The target is a bacterial DUF4160 domain-containing protein, and the sequence shown may cover just one domain of it. The site combines a helical stretch near the C-terminus, the end of the chain and two loop segments. The binder is a nanobody (VHH).

Target sequence: MPTVMKIGRFRFHFYSDEGAEPPHIHVRCSDGECKFWLSPVTLARNRGIPPHDLREIERLIFEQRQSFVDQYHEYHQ

Starting nanobody: EVQLVESGGGVVQPGGSLRLSCAASGFDFNFYAMSWVRQAPGKGPEWVSRILAFSGKAYYADSVKGRFTISRDNSKNTLYLQMNSLRPEDTALYYCARWASPRRIPISSSQGTLVTVSS

Predicted structure:
């Protein structure tokens, strides 16, 4: 699973899926991982990431949302 | 609920042009890549074209490259297909979809719009 982007301690990436889900992105750091929807930017699932880091991740995803959506669709083509 | 409504089809002579529209509602159109798919009589569906949500980068099947142009207007939730230099083999039911690609062609959830190219 290739890294889409790294920002500080956060690694943003995609997994393979069945293509039926709304656009989304996964994020990993040392504390765990989470999944955010992109349409709109909202937390879908969290495993181990503290709330303050989730808020920072959400802000970063919102800043990059157009690029992440296009990369999502290009990756799952 | 998701709705996709196609229009702009019709009967045209070979070499003619048509512009198809697909009006979208029930989802955030701006966040989805969109595609055109066609199904000729007695054949399976064929992916035609795809356009990304924000960059507008477009992809085409080899059979339509140089003749068809996909576009979108996100302020109107509308997808377009400009079809030029039409040929009899372009005769088909055309419909739009959110996730179609050469490898993944969904069954139409709408009636589509019929394009007939004949003398």
């Amino acid at each position: 699973m290739p890294t889409v982007m790294k920002i500080g301690r956060f690694r943003f990436h995609f997994y393979s899926d069945e293509g039926a889900e709304p656009p989304h992105i996964h994020v990993r750091c040392s504390d765990g991982e989470c999944k955010f929807w992109l349409s709109p930017v909202t937390l879908a699932r969290n495993r181990g990431i503290p709330p303050h880091d989730l808020r920072e991740i959400e802000r970063l995803i919102f800043e990059q949302r157009q690029s992440f959506v296009d990369q999502y669709h290009e990756y799952h083509q | 609920e998701v709705q996709l409504v196609e229009s702009g089809g019709g009967v045209v002579q070979p070499g003619g042009s048509l512009r198809l529209s697909c009006a979208a509602s029930g989802f955030d159109f701006n966040f989805y890549a969109m595609s055109w798919v066609r199904q000729a009589p007695g054949k399976g569906p064929e992916w035609v074209s795809r356009i990304l949500a924000f960059s507008g980068k477009a992809y085409y099947a080899d059979s339509v490259k140089g003749r068809f142009t996909i576009s979108r207007d996100n302020s109107k939730n509308t997808l377009y297909l400009q079809m030029n230099s039409l040929r009899p083999e372009d005769t088909a039911l055309y419909y739009c979809a959110r996730w179609a690609s050469p490898r993944r062609i969904p069954i139409s959830s709408s009636q589509g719009t019929l394009v007939t190219v004949s003398s």

All structures here, and the direction of every change in binding, are computed predictions that no measurement has confirmed. Residues are numbered sequentially along each chain, not by an antibody scheme. Replacements are always in the nanobody, and each variant is made from and compared with the reference, the best design up to that point.

## Variant 1: position 50

Replacing arginine 50 with leucine gives a variant that ranks far lower than the starting design. Arg50 hydrogen-bonds to the backbone of target His73, in the helix, whereas the leucine variant has no reliable predicted pose. Leucine is shorter and its side chain cannot donate a hydrogen bond, so the loss of this polar anchor is a likely cause.

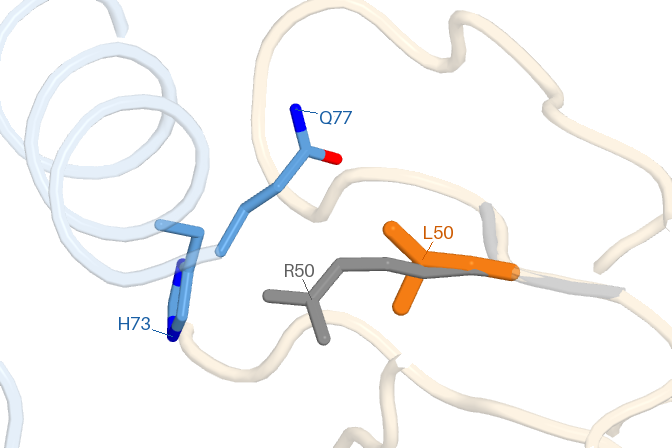
Arginine 50 to leucine, overlaid on the reference pose, with the old side chain gray, the new one orange and target His73 and Gln77 blue. Dashes in these pictures mark polar contacts in a single prediction; only those that persist from model to model count as bonds in the text.

## Variant 2: position 55

Serine 55 to leucine is far inferior by the score. Ser55 hydrogen-bonds to target Asp70 through both its backbone and its hydroxyl, and with leucine the nanobody cannot be placed with confidence. A small hydroxyl suits the edge of a carboxylate, where a bulky hydrocarbon probably crowds the charge and offers it no partner.

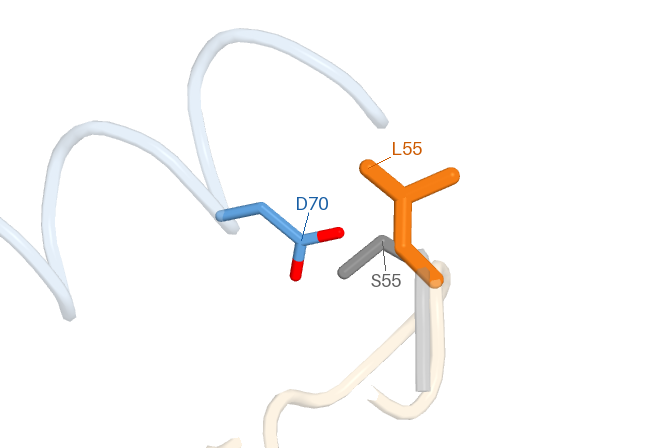
Serine 55 to leucine, beside target Asp70.

## Variant 3: positions 54, 101 and 102

This variant combines phenylalanine 54 to serine, serine 101 to glycine and proline 102 to arginine, and it ranks far lower. In the reference, Phe54 lies against target Gln66, Val69 and Asp70, Ser101 rests on target Gln77, and Pro102 makes no lasting contact. No dependable pose emerges for the variant. Removing the ring from the helix could be costly, but so could altering the flexibility of the nanobody's loop.

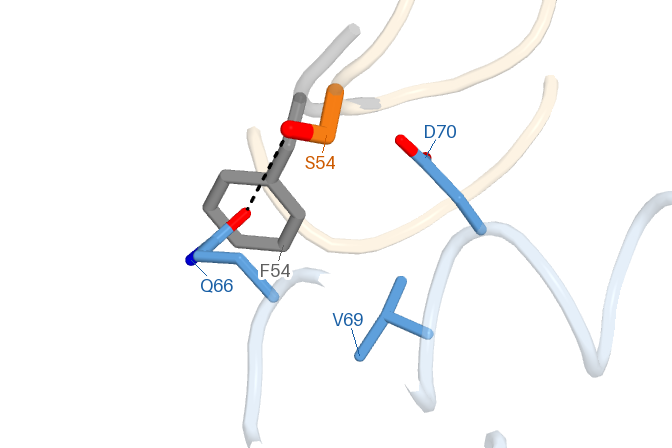
Phenylalanine 54 to serine, with target Gln66, Val69 and Asp70.

## Variant 4: position 59

With tyrosine 59 changed to histidine, the design ranks about level with the reference, and the replacement is not kept. Tyr59 hydrogen-bonds to target Glu74, while His59 only grazes Glu74 and Gln77. Elsewhere, nanobody Ala33 gains a backbone hydrogen bond to target His73. Either the tyrosine's bond contributes little or the new bond may offset its loss.

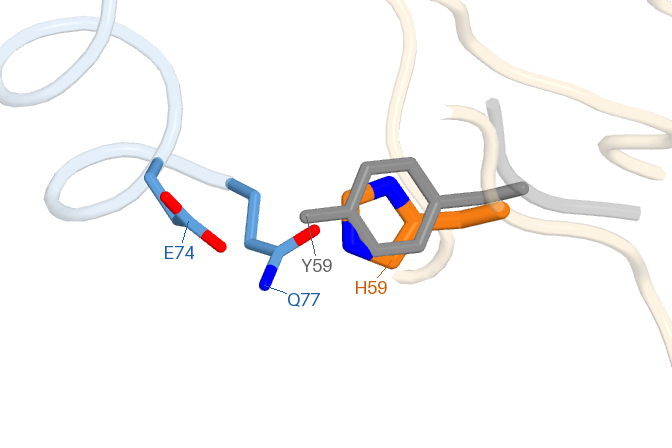
Tyrosine 59 to histidine, near target Glu74 and Gln77.

## Variant 5: positions 31, 32 and 54

Together, phenylalanine 31 to tyrosine, tyrosine 32 to glutamate and phenylalanine 54 to leucine are far inferior by the score. The original rings cover much of the site: Phe31 meets target Leu38, Ser39 and Val69, Tyr32 meets target Pro23, and Phe54 lies on the helix. The variant's placement is uncertain. Disturbed aromatic packing is a reasonable explanation, though no single replacement can be blamed.

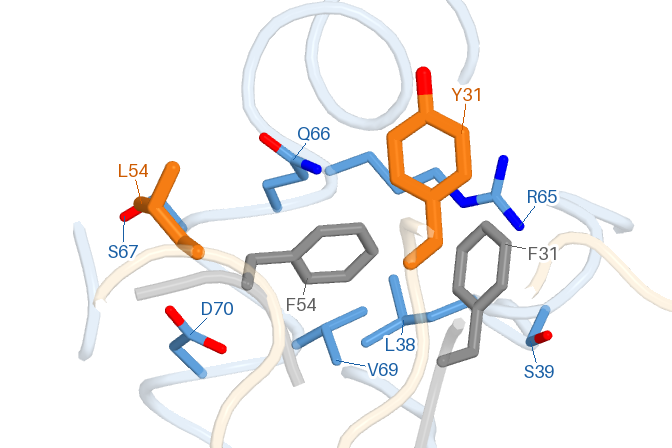
Phenylalanine 31 to tyrosine and phenylalanine 54 to leucine, among target residues including Leu38, Ser39, Gln66, Val69 and Asp70.

## Variant 6: position 54

Phenylalanine 54 to valine, made alone, ranks far lower. Phe54 covers target Gln66, Val69 and Asp70 while its backbone hydrogen-bonds to Asp70, and valine yields no convincing complex. Hydrophobicity alone therefore seems insufficient here. A short, branched side chain probably cannot span neighbouring turns of the helix as a flat ring does.

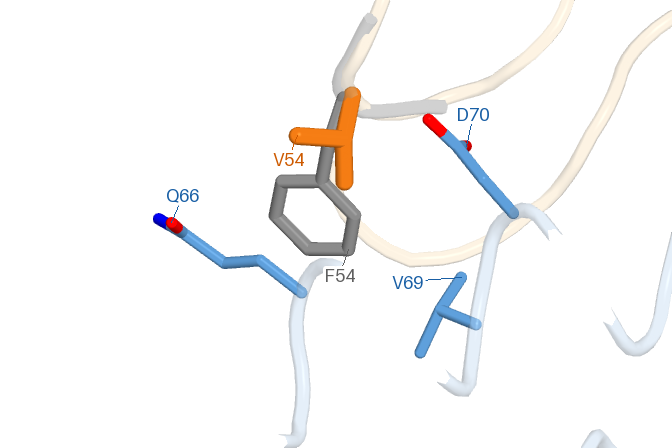
Phenylalanine 54 to valine, facing target Gln66, Val69 and Asp70.

## Variant 7: position 53

Alanine 53 to proline is superior by the score, and this variant becomes the reference. Ala53 makes a backbone hydrogen bond to target Asp70. Proline, which has no amide hydrogen, gives up that bond and rests against target His73. That histidine also gains a backbone hydrogen bond from nanobody Phe31 and packing from Tyr32. The rigid ring may settle the nanobody around His73 well enough to outweigh the lost bond.

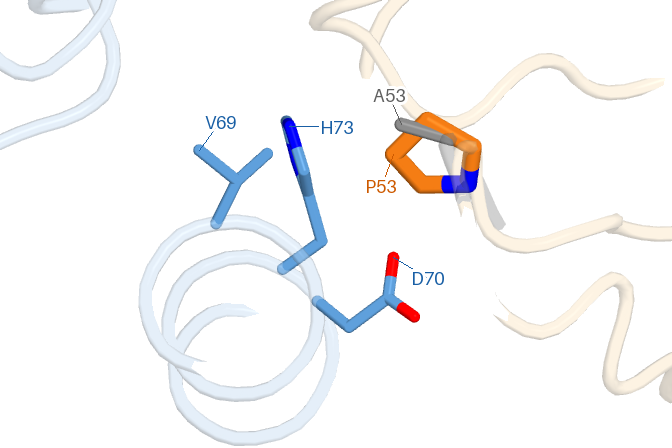
Alanine 53 to proline, with target Val69, Asp70 and His73.

## Variant 8: positions 28, 32 and 54

Aspartate 28 to arginine, tyrosine 32 to histidine and phenylalanine 54 to serine together rank far lower than the new reference. Asp28 has no stable target contact, but Tyr32 touches target Pro23 and His73, and Phe54 covers the helix. The variant cannot be positioned reliably. This fits the other losses of the ring at position 54, although the accompanying replacements may contribute.

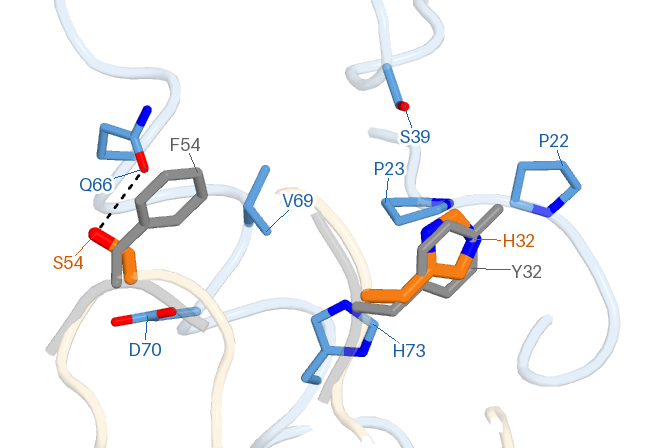
Phenylalanine 54 to serine and tyrosine 32 to histidine, with target residues including Pro23, Gln66, Val69, Asp70 and His73.

## Variant 9: positions 33, 53 and 55

The combination of alanine 33 to threonine, proline 53 to histidine and serine 55 to threonine is far inferior by the score. Ala33 and Pro53 both sit against target His73, and Ser55 bonds to target Asp70. The variant has no trustworthy pose. Each replacement adds bulk close to the helix, so crowding is plausible, but its source is unresolved.

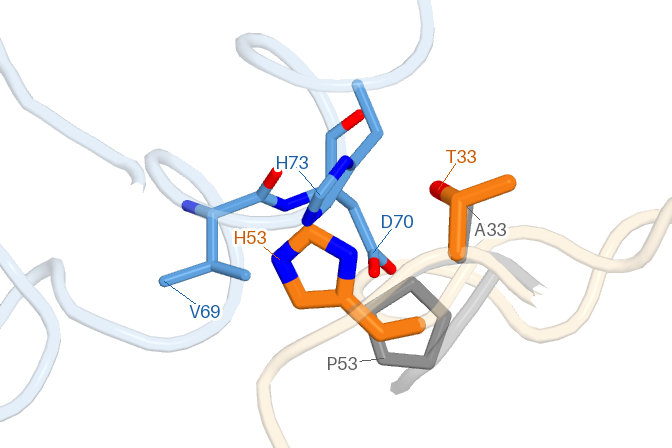
Proline 53 to histidine and alanine 33 to threonine, overlaid on the reference pose beside target Val69, Asp70 and His73.

## Variant 10: position 31

Changing phenylalanine 31 to glutamine makes the design rank lower. Phe31 packs against target Leu38, Ser39 and Val69. Gln31 keeps the Ser39 contact and the backbone bond to target His73, and adds a hydrogen bond to target Arg65, but leaves Leu38 and Val69. The new polar bond apparently does not repay the loss of hydrophobic packing.

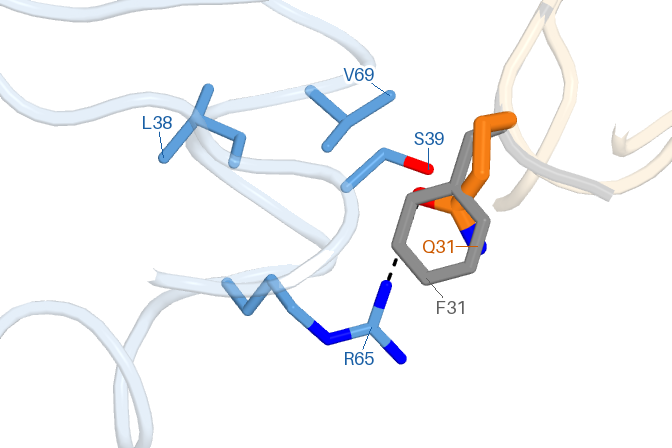
Phenylalanine 31 to glutamine, with target Leu38, Ser39, Arg65 and Val69.

## Variant 11: position 99

Tryptophan 99 to glutamine ranks higher and is carried forward with Pro53. Trp99 leans on target Ala20, whereas Gln99 hydrogen-bonds to the backbone of target Gly19 and Glu21 and also touches His73. Nanobody Tyr32 loses its own His73 contact. An amide suits a loop with free backbone groups, and those new bonds probably account for the gain.

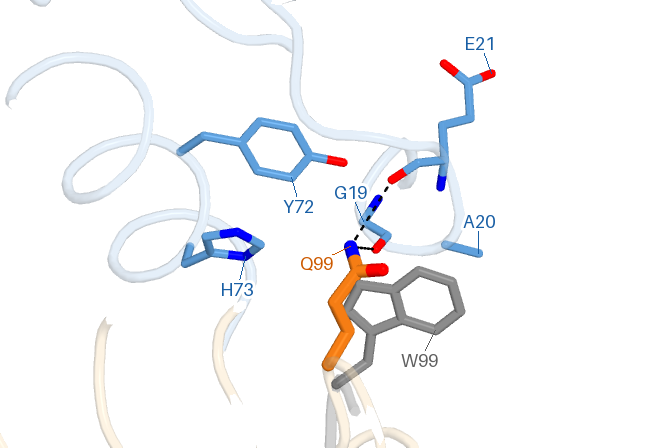
Tryptophan 99 to glutamine, with target Gly19, Ala20, Glu21, Tyr72 and His73.

## Variant 12: positions 33, 55 and 103

With alanine 33 to serine, serine 55 to lysine and arginine 103 to asparagine, the design is far inferior by the score. In the reference, Ala33 engages target His73, Ser55 bonds to target Asp70, and Arg103 only brushes target Gln77. No credible pose is found for the variant. Lysine complements aspartate in charge but may be too long for serine's place, an idea this combination cannot test separately.

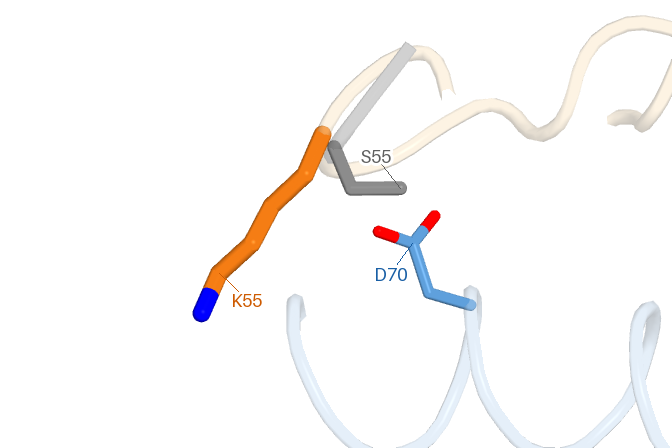
Serine 55 to lysine, overlaid on the reference pose next to target Asp70.

## Variant 13: position 101

Serine 101 to threonine leaves the ranking essentially unchanged, so the reference keeps serine. Both side chains rest against target Gln77. The end of the target chain seems to have room for the extra methyl group without rewarding it.

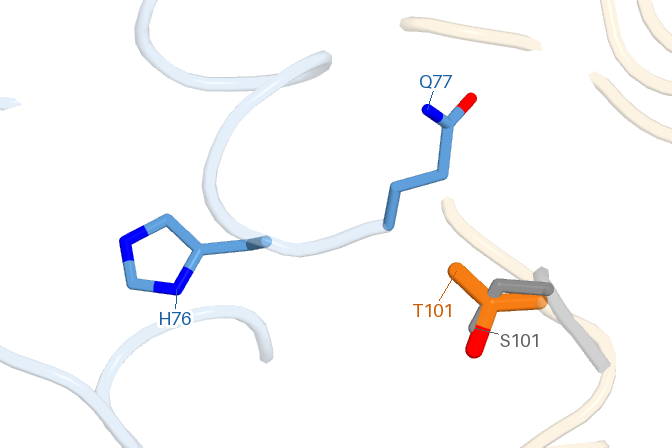
Serine 101 to threonine, beside target His76 and Gln77.

## Variant 14: positions 54, 99 and 101

Phenylalanine 54 to tyrosine, glutamine 99 to tryptophan and serine 101 to threonine are together superior by the score, and all three enter the reference. Tyr54 keeps the packing against target Gln66, Val69 and Asp70 and the backbone bond to Asp70. Trp99 trades glutamine's contacts for packing against target Ala20 and Glu21, and Thr101 stays on target Gln77. Nanobody Phe31 loses contact with target Arg65 and Val69.

These contacts do not explain the gain. Threonine alone is neutral and glutamine outranks tryptophan in variant 11, but Tyr54 is never tested alone, so the credit belongs to the combination.

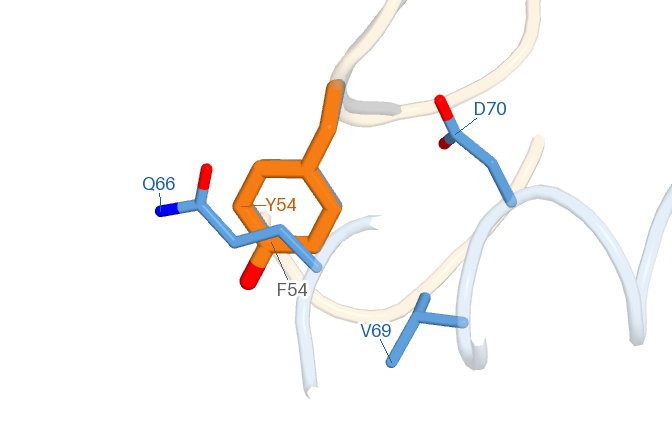
Phenylalanine 54 to tyrosine, with target Gln66, Val69 and Asp70.

## Variant 15: positions 31, 52 and 59

A variant carrying phenylalanine 31 to serine, leucine 52 to lysine and tyrosine 59 to histidine ranks far lower. Phe31 covers target Leu38 and Ser39, Leu52 lies across target Asp70, His73 and Glu74, and Tyr59 reaches target Glu74 and Gln77. The new complex is too uncertain to read. Since His59 is tolerated in an earlier background, lost nonpolar packing at positions 31 and 52 is the likelier cause.

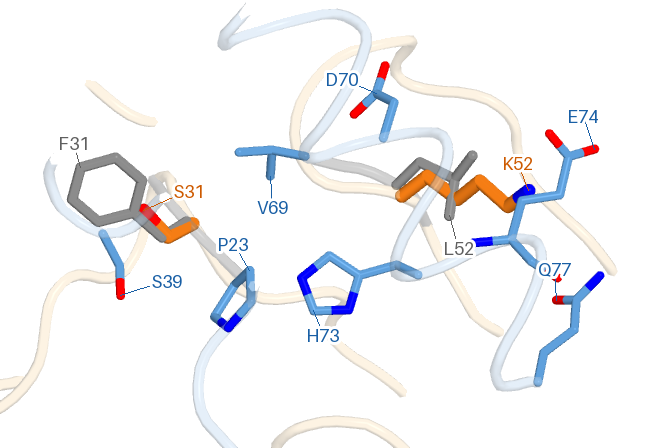
Phenylalanine 31 to serine and leucine 52 to lysine, overlaid on the reference pose with target residues including Ser39, Asp70, His73 and Glu74.

## Variant 16: position 101

By the score, threonine 101 to tyrosine is inferior to the reference. Thr101 touches target Gln77, and Tyr101 reaches His76 as well. However, nanobody Leu52 loses its contact with target His73, and Tyr59 its contact with Gln77. The large ring may shift the interface, costing more elsewhere than it adds locally.

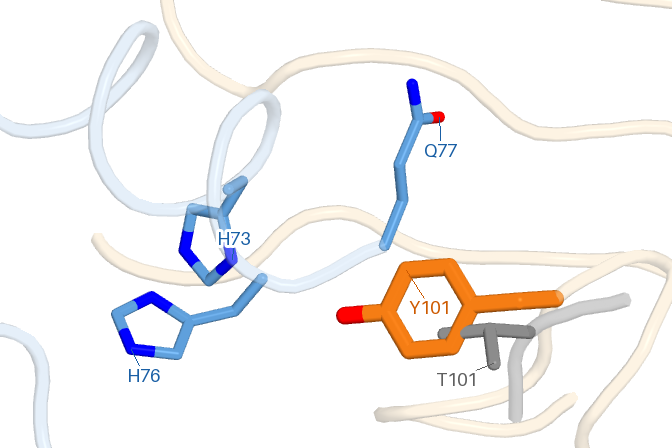
Threonine 101 to tyrosine, near target His73, His76 and Gln77.

## Variant 17: position 53

Proline 53 to tyrosine ranks far lower. Pro53 sits against target His73, and with tyrosine there is no well-defined pose. The replacement both frees the backbone and puts a large ring close to the helix. Because alanine also supports a pose here, lack of room seems the more likely problem.

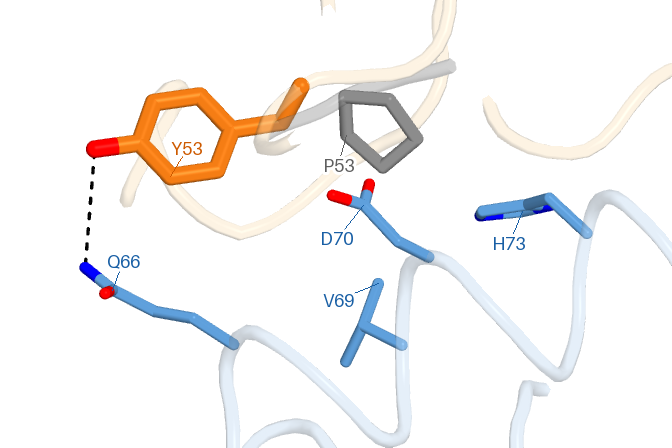
Proline 53 to tyrosine, with target Gln66, Val69, Asp70 and His73.

## Variant 18: position 32

The change from tyrosine 32 to asparagine leaves the design far inferior by the score. Tyr32 bridges target Pro23, in a loop, and His73, in the helix. Asn32 loses Pro23 and makes only glancing contact with His73. Aromatic faces pack well against proline and histidine rings, and a short amide probably cannot fill that space.

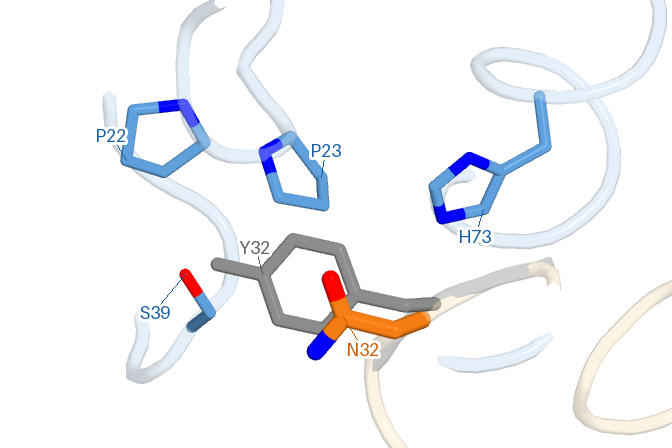
Tyrosine 32 to asparagine, with target Pro22, Pro23, Ser39 and His73.

## Variant 19: positions 50, 53 and 99

Combining arginine 50 to leucine, proline 53 to asparagine and tryptophan 99 to isoleucine gives a design that ranks far lower. In the reference, Arg50 hydrogen-bonds to target Gln77 and the His73 backbone, Pro53 touches His73, and Trp99 covers target Ala20 and Glu21. The variant lacks a reliable placement. Leu50 is already very costly alone in variant 1, so little can be inferred about the other two replacements.

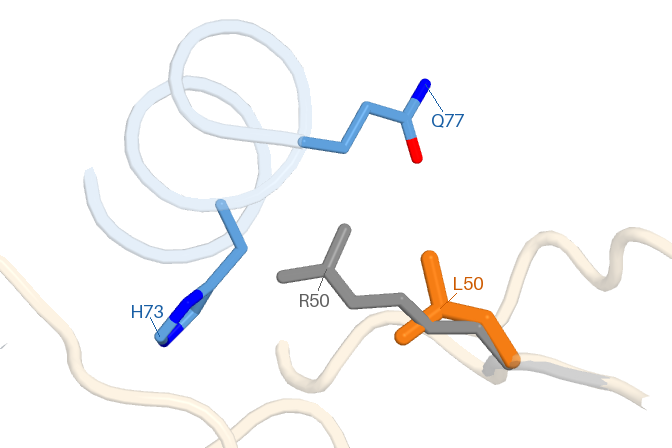
Arginine 50 to leucine, overlaid on the reference pose near target His73 and Gln77.

## Resulting design and site preferences

The best design overall is variant 14, which ranks far higher than the start and has a moderately confident predicted interface. Its net replacements are alanine 53 to proline, phenylalanine 54 to tyrosine and serine 101 to threonine, with position 99 back at tryptophan.

Final nanobody: EVQLVESGGGVVQPGGSLRLSCAASGFDFNFYAMSWVRQAPGKGPEWVSRILPYSGKAYYADSVKGRFTISRDNSKNTLYLQMNSLRPEDTALYYCARWATPRRIPISSSQGTLVTVSS

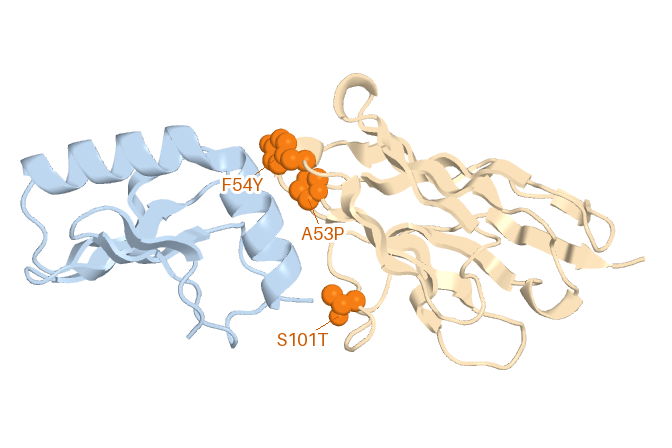
The whole final complex, with the target pale blue, the nanobody pale orange and the side chains that differ from the start as orange spheres.

The predictions favor a binder that fits closely around target Asp70 and His73. On the nanobody, that means an aromatic ring at position 54 along the helix, proline at 53, a small hydrogen-bonding serine at 55, and arginine at 50 to reach the target backbone. Rings at 31 and 32 extend the interface to the target loops at Leu38 and Pro23. Nanobody Ala33 and Leu52 also pack against the helix, and Lys57 forms a salt bridge with target Glu74, but none of these three is tested alone.

There is more freedom at nanobody position 59 (tyrosine or histidine), 99 (glutamine or tryptophan) and 101 (serine or threonine). For predicted binding, the changes to avoid are removing the rings at 31, 32 or 54, replacing Arg50 with a shorter nonpolar residue, and placing bulky side chains at 53, 55 or 101.